# A nanobody against Sparus aurata cystatin-B

The starting design was a 119-residue nanobody directed at cystatin-B from Sparus aurata. All structures and outcomes here were computed, and none was measured.

Target sequence: MAASQLLSDISGRTTKYSEDKSVQTTKPKTMDGMPGGWSETSDADKETQWICDQVKSLVQGKTNKIYQEYRAVKYRSQVVAGFNYLFKVCVGGPSYIHVQVYQALPCHGGHLWLSGVQEDKTHDEPLEPISN

Starting nanobody: QVQLVESGGGLVQAGGSLRLSCAASGSISGIFQMGWYRQAPGKQRELVAAIYLLGYIYYADSVKGRFTISRDNAKNTVYLQMNSLKPGDTAVYYCNLNLFAGLGVDGYWGQGTQVTVSS

This is the structural model for those sequences.
């Protein structure tokens, strides 16, 4: 099962678990079809901030800016042959950017790639997939 | 470095159950994911089940509904509950841990545990 074939034809199926330990109320999420639909918008957390942090240098190179504040506040995710992540990132006061990241399946190294950046976003502006 | 120790394999009759465990130890810091692969004689290793980032879980079609992957983060341990076992599930089962470091991933593998399902 090659990831390149999965990208062109089929995504895997998955069920997401909450990793919070003391309270077990979270249901697993299921990976749906190929390509899967985008999730609803959710609040960012430590794991999503970590994903965002990995591409920060690439984002700054693409926007030609150095961000002192770079905090993910919202995200959406999508199952493909791998995973897409879409973030709303606070970059200072009322300023936000949208950042899209692709993650390859583990059998292809699980590498993270910056797919796109949109600048000049507002707090309430909806997270929409970034084309080109 | 990370070391993975699988346990729980063995010989079981078709229709039976086994629970595999994989305990990770060593220098584990940061974000990681764990999963199970299997390899039957003369075949390529295939992904059976994995817990990805954000808690997404994958199951191969051949095991969906019969196998359940779970994780105990306090113990850095992943489990594979294998129900309704079939002779086609016979394989060496390998635990995998992918440790994320920057944009890259360091992969670790256990030595494998044999599962044999007799008719």

Numbering runs sequentially along each chain and follows no antibody scheme.

The nanobody's CDR2 lay across a helix and neighboring strands of the target, with Leu53 and Leu54 against the target's helical Glu47 and Ile51, and Tyr56 hydrogen-bonded to its Ser77. Ile31 of CDR1 and Phe100 of CDR3 both met target Trp50, while the binder's Leu103 and Val105 reached the target loop spanning Gly109 to His111. This design was the first parent sequence, the best so far against which a mutant was judged.

## Leu99 to Arg

Replacing Leu99 in CDR3 with Arg improved the modelled interface. Neither residue made a lasting target contact, so the effect was presumably indirect. The pose shifted, bringing the binder's Leu103 against target His111 and drawing its Leu54 away from target Ile51. Arg99 entered the parent sequence.

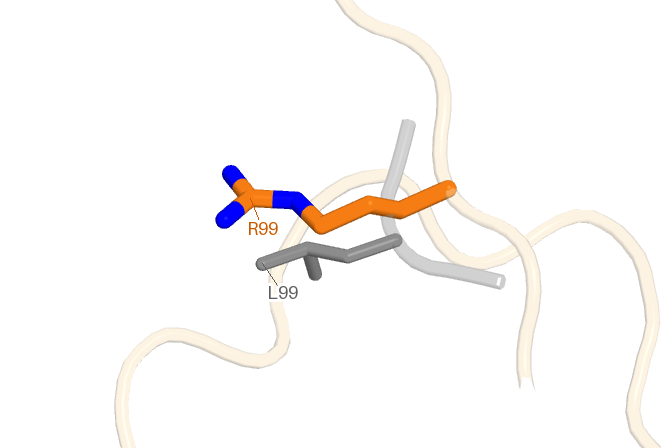
Leu99 to Arg, with no target residue near enough to draw; close-ups show old side chains gray, new ones orange and target residues blue. Only one of the repeated predictions is pictured each time, with dashes for its possible hydrogen bonds; the description keeps to bonds found in a majority of the models.

## Ile57 to Val and Phe100 to Val

Changing Ile57 in CDR2 and Phe100 in CDR3 to Val left predicted stability essentially unchanged. Val57 kept the backbone hydrogen bonds to target Lys29 and Met31 and added contact with Thr30. The smaller Val100 lost target Gln103 and Leu112, but its backbone bonded to Trp50. Gains and losses may have cancelled, and neither replacement was kept.

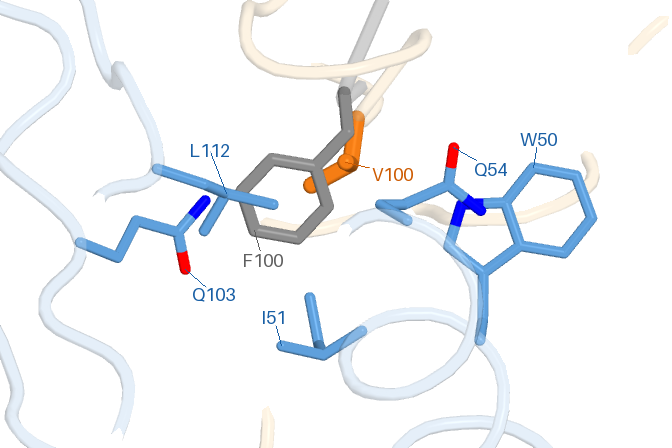
Phe100 to Val near target Trp50, Gln103 and Leu112, with the old binder laid onto the new pose.

## Ser29 to Asp, Leu54 to Tyr and Phe100 to Leu

Together, Ser29 to Asp in CDR1, Leu54 to Tyr and Phe100 to Leu were computed to be highly unfavorable. No reliable pose emerged. Ser29 had made no persistent contact, but Leu54 had rested against target Thr48, Tyr75 and Tyr85, and Phe100 against the helix. Reshaping either hydrophobic side chain could have spoiled the fit.

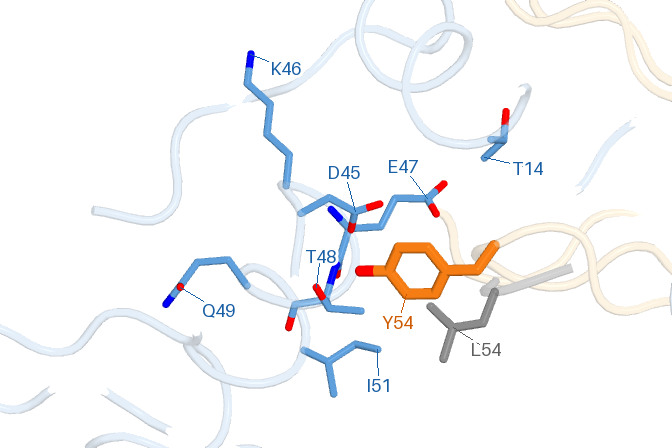
Leu54 to Tyr near target Glu47, Thr48 and Ile51, laid onto the earlier pose.

## Ile28 to Val, Leu53 to Arg and Leu103 to Gly

The modelled interface deteriorated sharply with Ile28 to Val in CDR1, Leu53 to Arg and Leu103 to Gly. The binder could not be placed with confidence. Ile28 had no regular partner, but Arg53 put a charge near target Ile51, and Gly103 removed the side chain covering target Val55 and Leu58. Either could explain the loss.

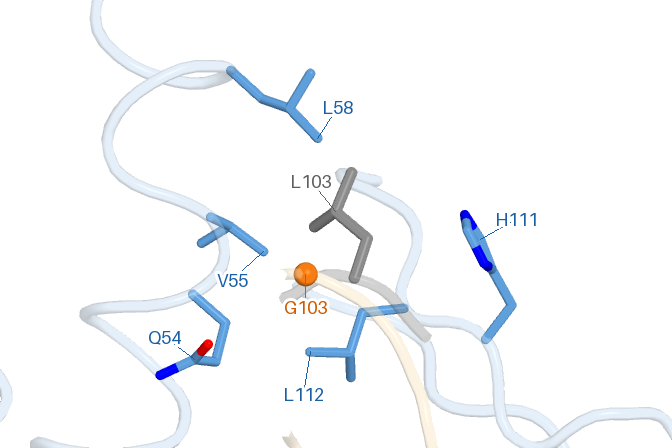
Leu103 to Gly near target Val55, Leu58 and His111, laid onto the earlier pose.

## Ser29 to Asp and Leu53 to Ser

Pairing Ser29 to Asp with Leu53 to Ser was predicted to stabilize the complex. Asp29 reached target Trp50, while Ser53 only grazed the Glu47 and Ile51 that leucine had leaned on. In the shifted pose, the binder's Phe32 met target Phe83, its Tyr52 met Leu105, and its Leu54 backbone bonded to Glu47. A smaller residue 53 may have let its neighbors settle closer. Both replacements were carried forward.

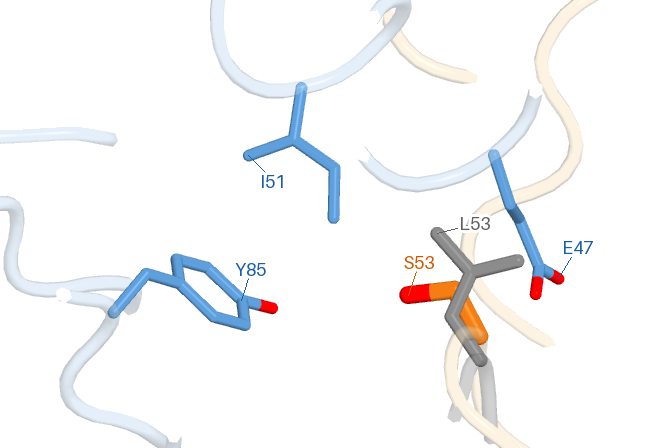
Leu53 to Ser beside target Glu47, Ile51 and Tyr85.

## Phe32 to Val and Tyr56 to Lys

Phe32 to Val in CDR1, combined with Tyr56 to Lys, was predicted to destabilize the complex severely. No dependable pose remained. Phe32 had contacted target Phe83, Gln103 and Pro106, while Tyr56 had covered Met31, Val79 and Phe83 and bonded to Ser77. Short valine and charged lysine were probably poor substitutes for rings on this largely nonpolar surface.

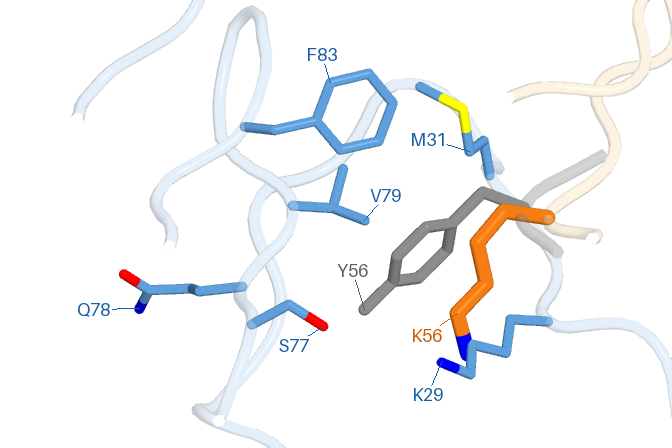
Tyr56 to Lys near target Met31, Ser77, Val79 and Phe83, laid onto the earlier pose.

## Phe32 to Leu and Phe100 to Leu

Turning both Phe32 and Phe100 into Leu made the modelled interface deteriorate greatly. Leu32 lost target Phe83, and Leu100 lost target Gln54 and Gln103 while picking up Leu112. Backbone hydrogen bonds to target Glu47 and Gln54 disappeared too. Hydrophobicity alone was apparently insufficient at one or both positions.

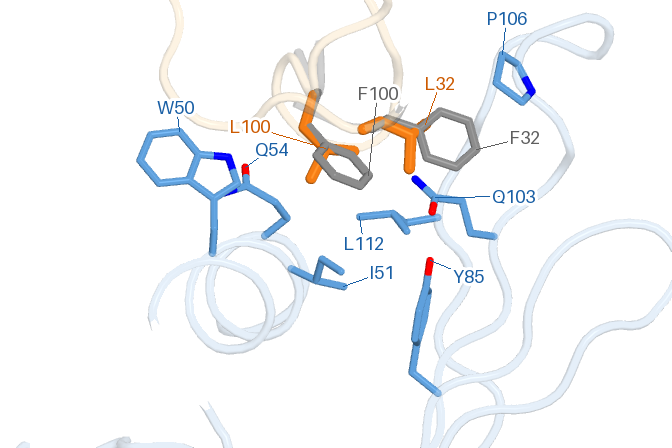
Phe32 to Leu and Phe100 to Leu near target Trp50, Gln103 and Pro106, with the old binder laid onto the new pose.

## Tyr52 to Phe

On its own, Tyr52 to Phe in CDR2 was computed to be strongly unfavorable. The pose became uncertain. Tyr52 had sat among target Met31, Phe83, Leu105 and Pro106. Only a hydroxyl was removed, and it had no identified hydrogen bond to the target, so the contacts do not explain the loss.

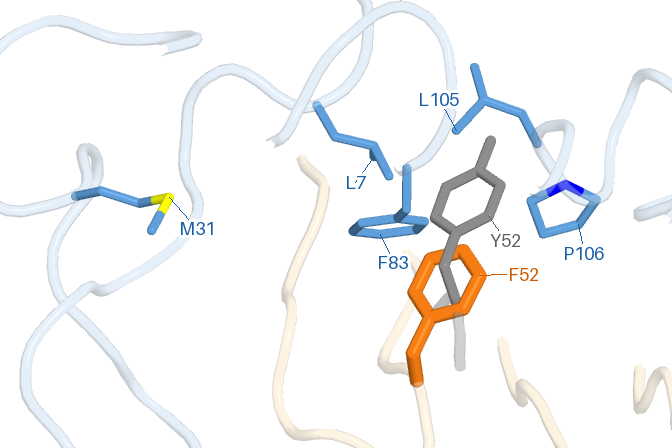
Tyr52 to Phe among target Met31, Phe83, Leu105 and Pro106.

## Asp29 to Phe and Ser53 to Leu

With Asp29 to Phe and Ser53 back to Leu, the modelled interface deteriorated. Phe29 still touched target Trp50, and Leu53 again pressed against Glu47 and Ile51. However, the binder's Tyr52 lost target Leu105, and its Leu54 lost the bond to Glu47. This fits the idea that bulk at 53 displaces neighbors, although Phe29 may have contributed.

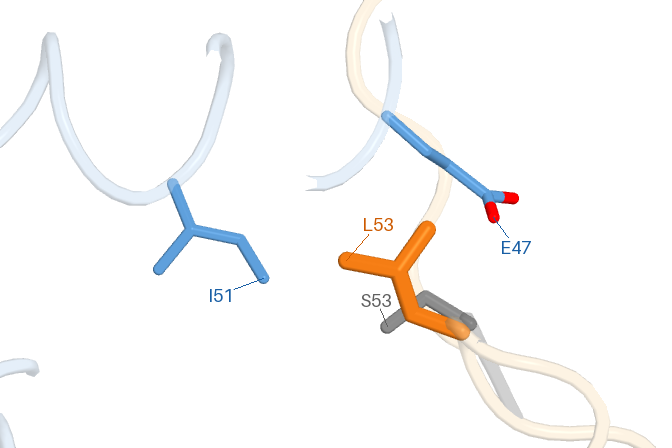
Ser53 to Leu beside target Glu47 and Ile51, with the old binder laid onto the new pose.

## Phe32 to Leu, Leu103 to Val and Val105 to Arg

A mutant carrying Phe32 to Leu, Leu103 to Val and Val105 to Arg was predicted to destabilize the complex substantially. It had no trustworthy pose. Besides sacrificing the ring at 32, it shortened the side chain reaching target Val55 and Leu58 and put a long cation where valine had met target Gly110. Their separate effects are unknown.

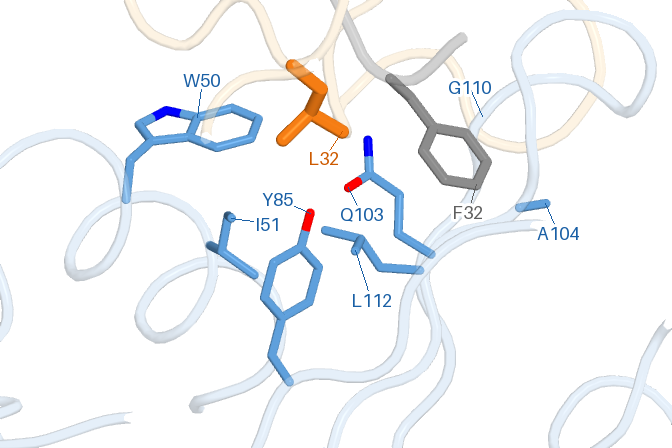
Phe32 to Leu, with target residues including Trp50, Tyr85 and Gln103.

## Phe32 to His and Ser53 to Leu

Phe32 to His with Ser53 to Leu was computed to be very unfavorable. Docking was again uncertain. Histidine is aromatic but smaller and more polar than phenylalanine, which may suit target Phe83 and Pro106 poorly. Leu53 also restored bulk near target Glu47 and Ile51.

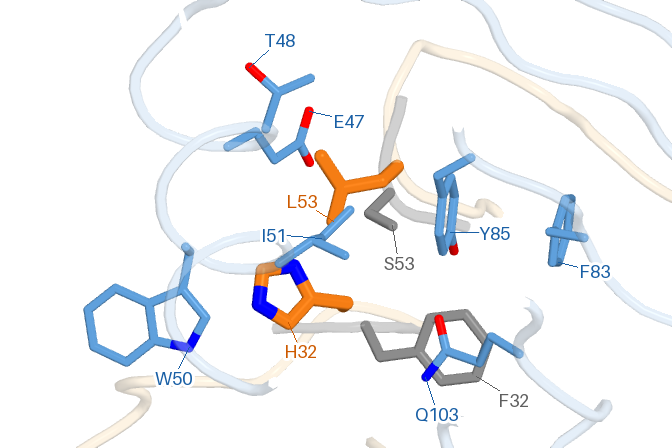
Phe32 to His and Ser53 to Leu near target Glu47, Ile51 and Phe83, laid onto the earlier pose.

## Met34 to Leu, Gly104 to Thr and Asp106 to Glu

The modelled interface improved with Met34 to Leu in CDR1 plus Gly104 to Thr and Asp106 to Glu in CDR3. Gly104 had only brushed the target loop, whereas Thr104 hydrogen-bonded to the backbone of target Gly109. Positions 34 and 106 had no stable contacts before or after, and the binder's Tyr52 lost target Pro106. The new bond is a plausible but unisolated cause. All three joined the parent sequence.

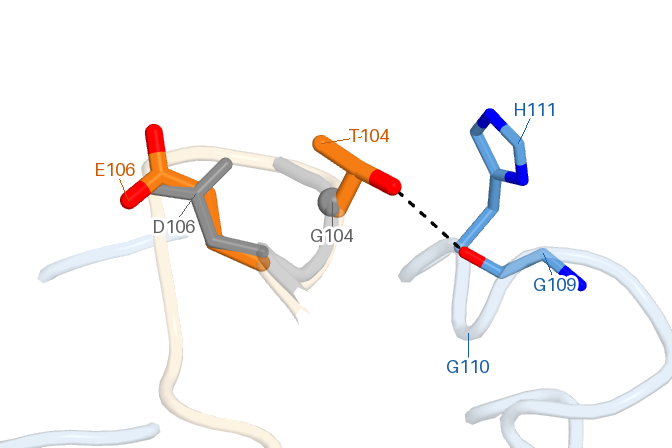
Gly104 to Thr and Asp106 to Glu, with target Gly109, Gly110 and His111.

## Leu103 to Trp and Val105 to Thr

Introducing Leu103 to Trp and Val105 to Thr was predicted to destabilize the complex markedly. Trp103 kept its backbone pairing with target Leu112 and also lay against that residue, but lost Val55. Thr105 bonded to the backbone of target Gly109 while Thr104 lost that bond. The bond thus merely moved, and the indole may have been too large.

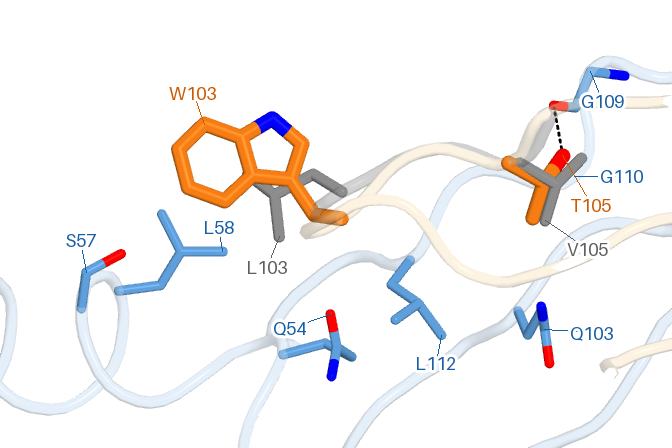
Leu103 to Trp and Val105 to Thr near target Leu58, Gly109 and Leu112, with the old binder laid onto the new pose.

## Phe100 to Tyr and Gly107 to Asp

Phe100 to Tyr, alongside Gly107 to Asp in CDR3, was computed to be favorable. Tyr100 preserved the ring's contacts with target Trp50, Ile51, Gln54, Gln103 and Leu112 and added a hydrogen bond to Gln103. Position 107 remained without a steady partner, and the binder's Tyr52 regained target Pro106. The hydroxyl may account for the gain, though Asp107 could have helped indirectly. Both were retained.

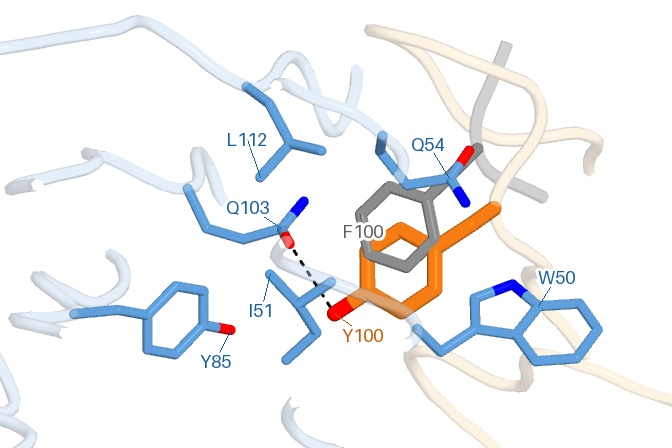
Phe100 to Tyr among target Trp50, Ile51, Gln54, Gln103 and Leu112.

## Asp29 to Ser and Tyr100 to Phe

Reverting Asp29 to Ser and Tyr100 to Phe caused a steep deterioration of the modelled interface. Ser29 still met target Trp50, and Phe100 kept the ring contacts but lost the bond to target Gln103. A new salt bridge from binder Lys64 to target Asp32 did not compensate. This is consistent with a useful hydroxyl, but the loss of Asp29 may also have mattered.

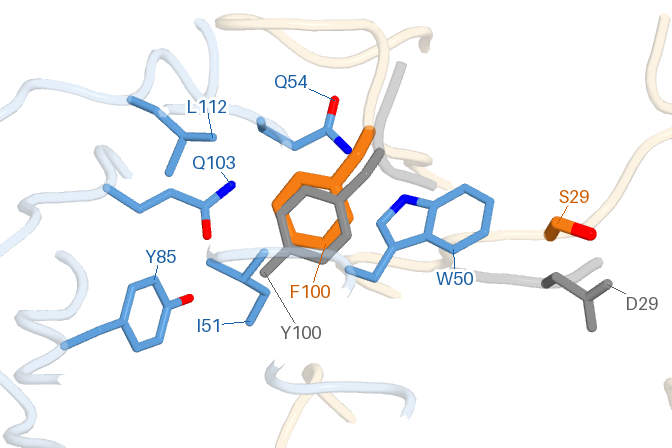
Tyr100 to Phe and Asp29 to Ser, with target Trp50, Gln54 and Gln103.

## Leu54 to Tyr

Leu54 to Tyr alone was computed to be highly unfavorable. No convincing pose was found. Leucine had nestled among target Glu47, Ile51, Tyr75 and Tyr85, its backbone bonding to Lys29 and Glu47. Tyrosine was probably too large for this space, which could also explain the earlier mutant containing it.

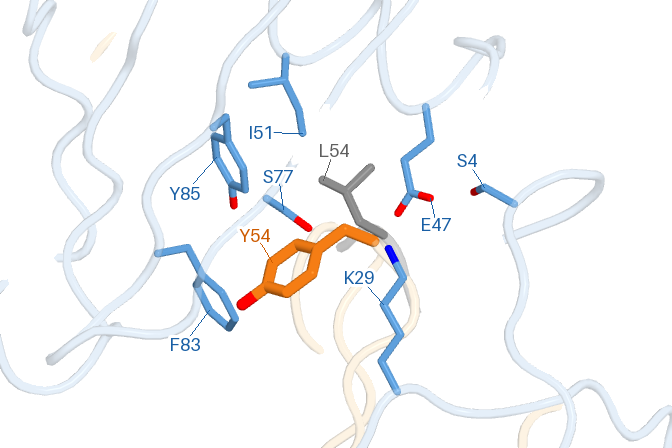
Leu54 to Tyr near target Glu47, Ile51 and Tyr85, laid onto the earlier pose.

## The final design

The best design was the mutant that introduced Tyr100 and Asp107, and it also carried Asp29, Leu34, Ser53, Arg99, Thr104 and Glu106. Its interface was confidently modelled and far better than the starting one.

Final nanobody: QVQLVESGGGLVQAGGSLRLSCAASGSIDGIFQLGWYRQAPGKQRELVAAIYSLGYIYYADSVKGRFTISRDNAKNTVYLQMNSLKPGDTAVYYCNLNRYAGLTVEDYWGQGTQVTVSS

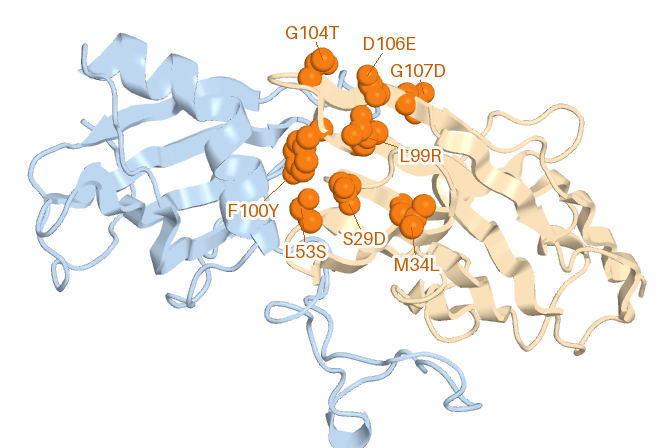
The final complex, with the target pale blue, the binder pale orange and side chains differing from the start as orange spheres.

## What this target wants from a binder

The predictions favored aromatic binder residues over the target's strands and nearby loops: Phe32, Tyr52 and Tyr56 around target Phe83, and Tyr100 spanning the helix and target Gln103. Along the helix they favored leucine at binder positions 54 and 103, while backbone hydrogen bonds from Ile57 and Leu103 secured target loop and strand segments.

They also favored Arg99, a small Ser53 paired with Asp29, and Thr104 within reach of the target backbone. Only Tyr52, Leu54 and Arg99 were supported by single replacements, and the other preferences were inferred from combinations.

The predictions argued against Phe at binder position 52 and Tyr at 54. Less directly, they discouraged replacing Phe32 or Tyr56, restoring bulk at 53, and making Leu103 either smaller or larger.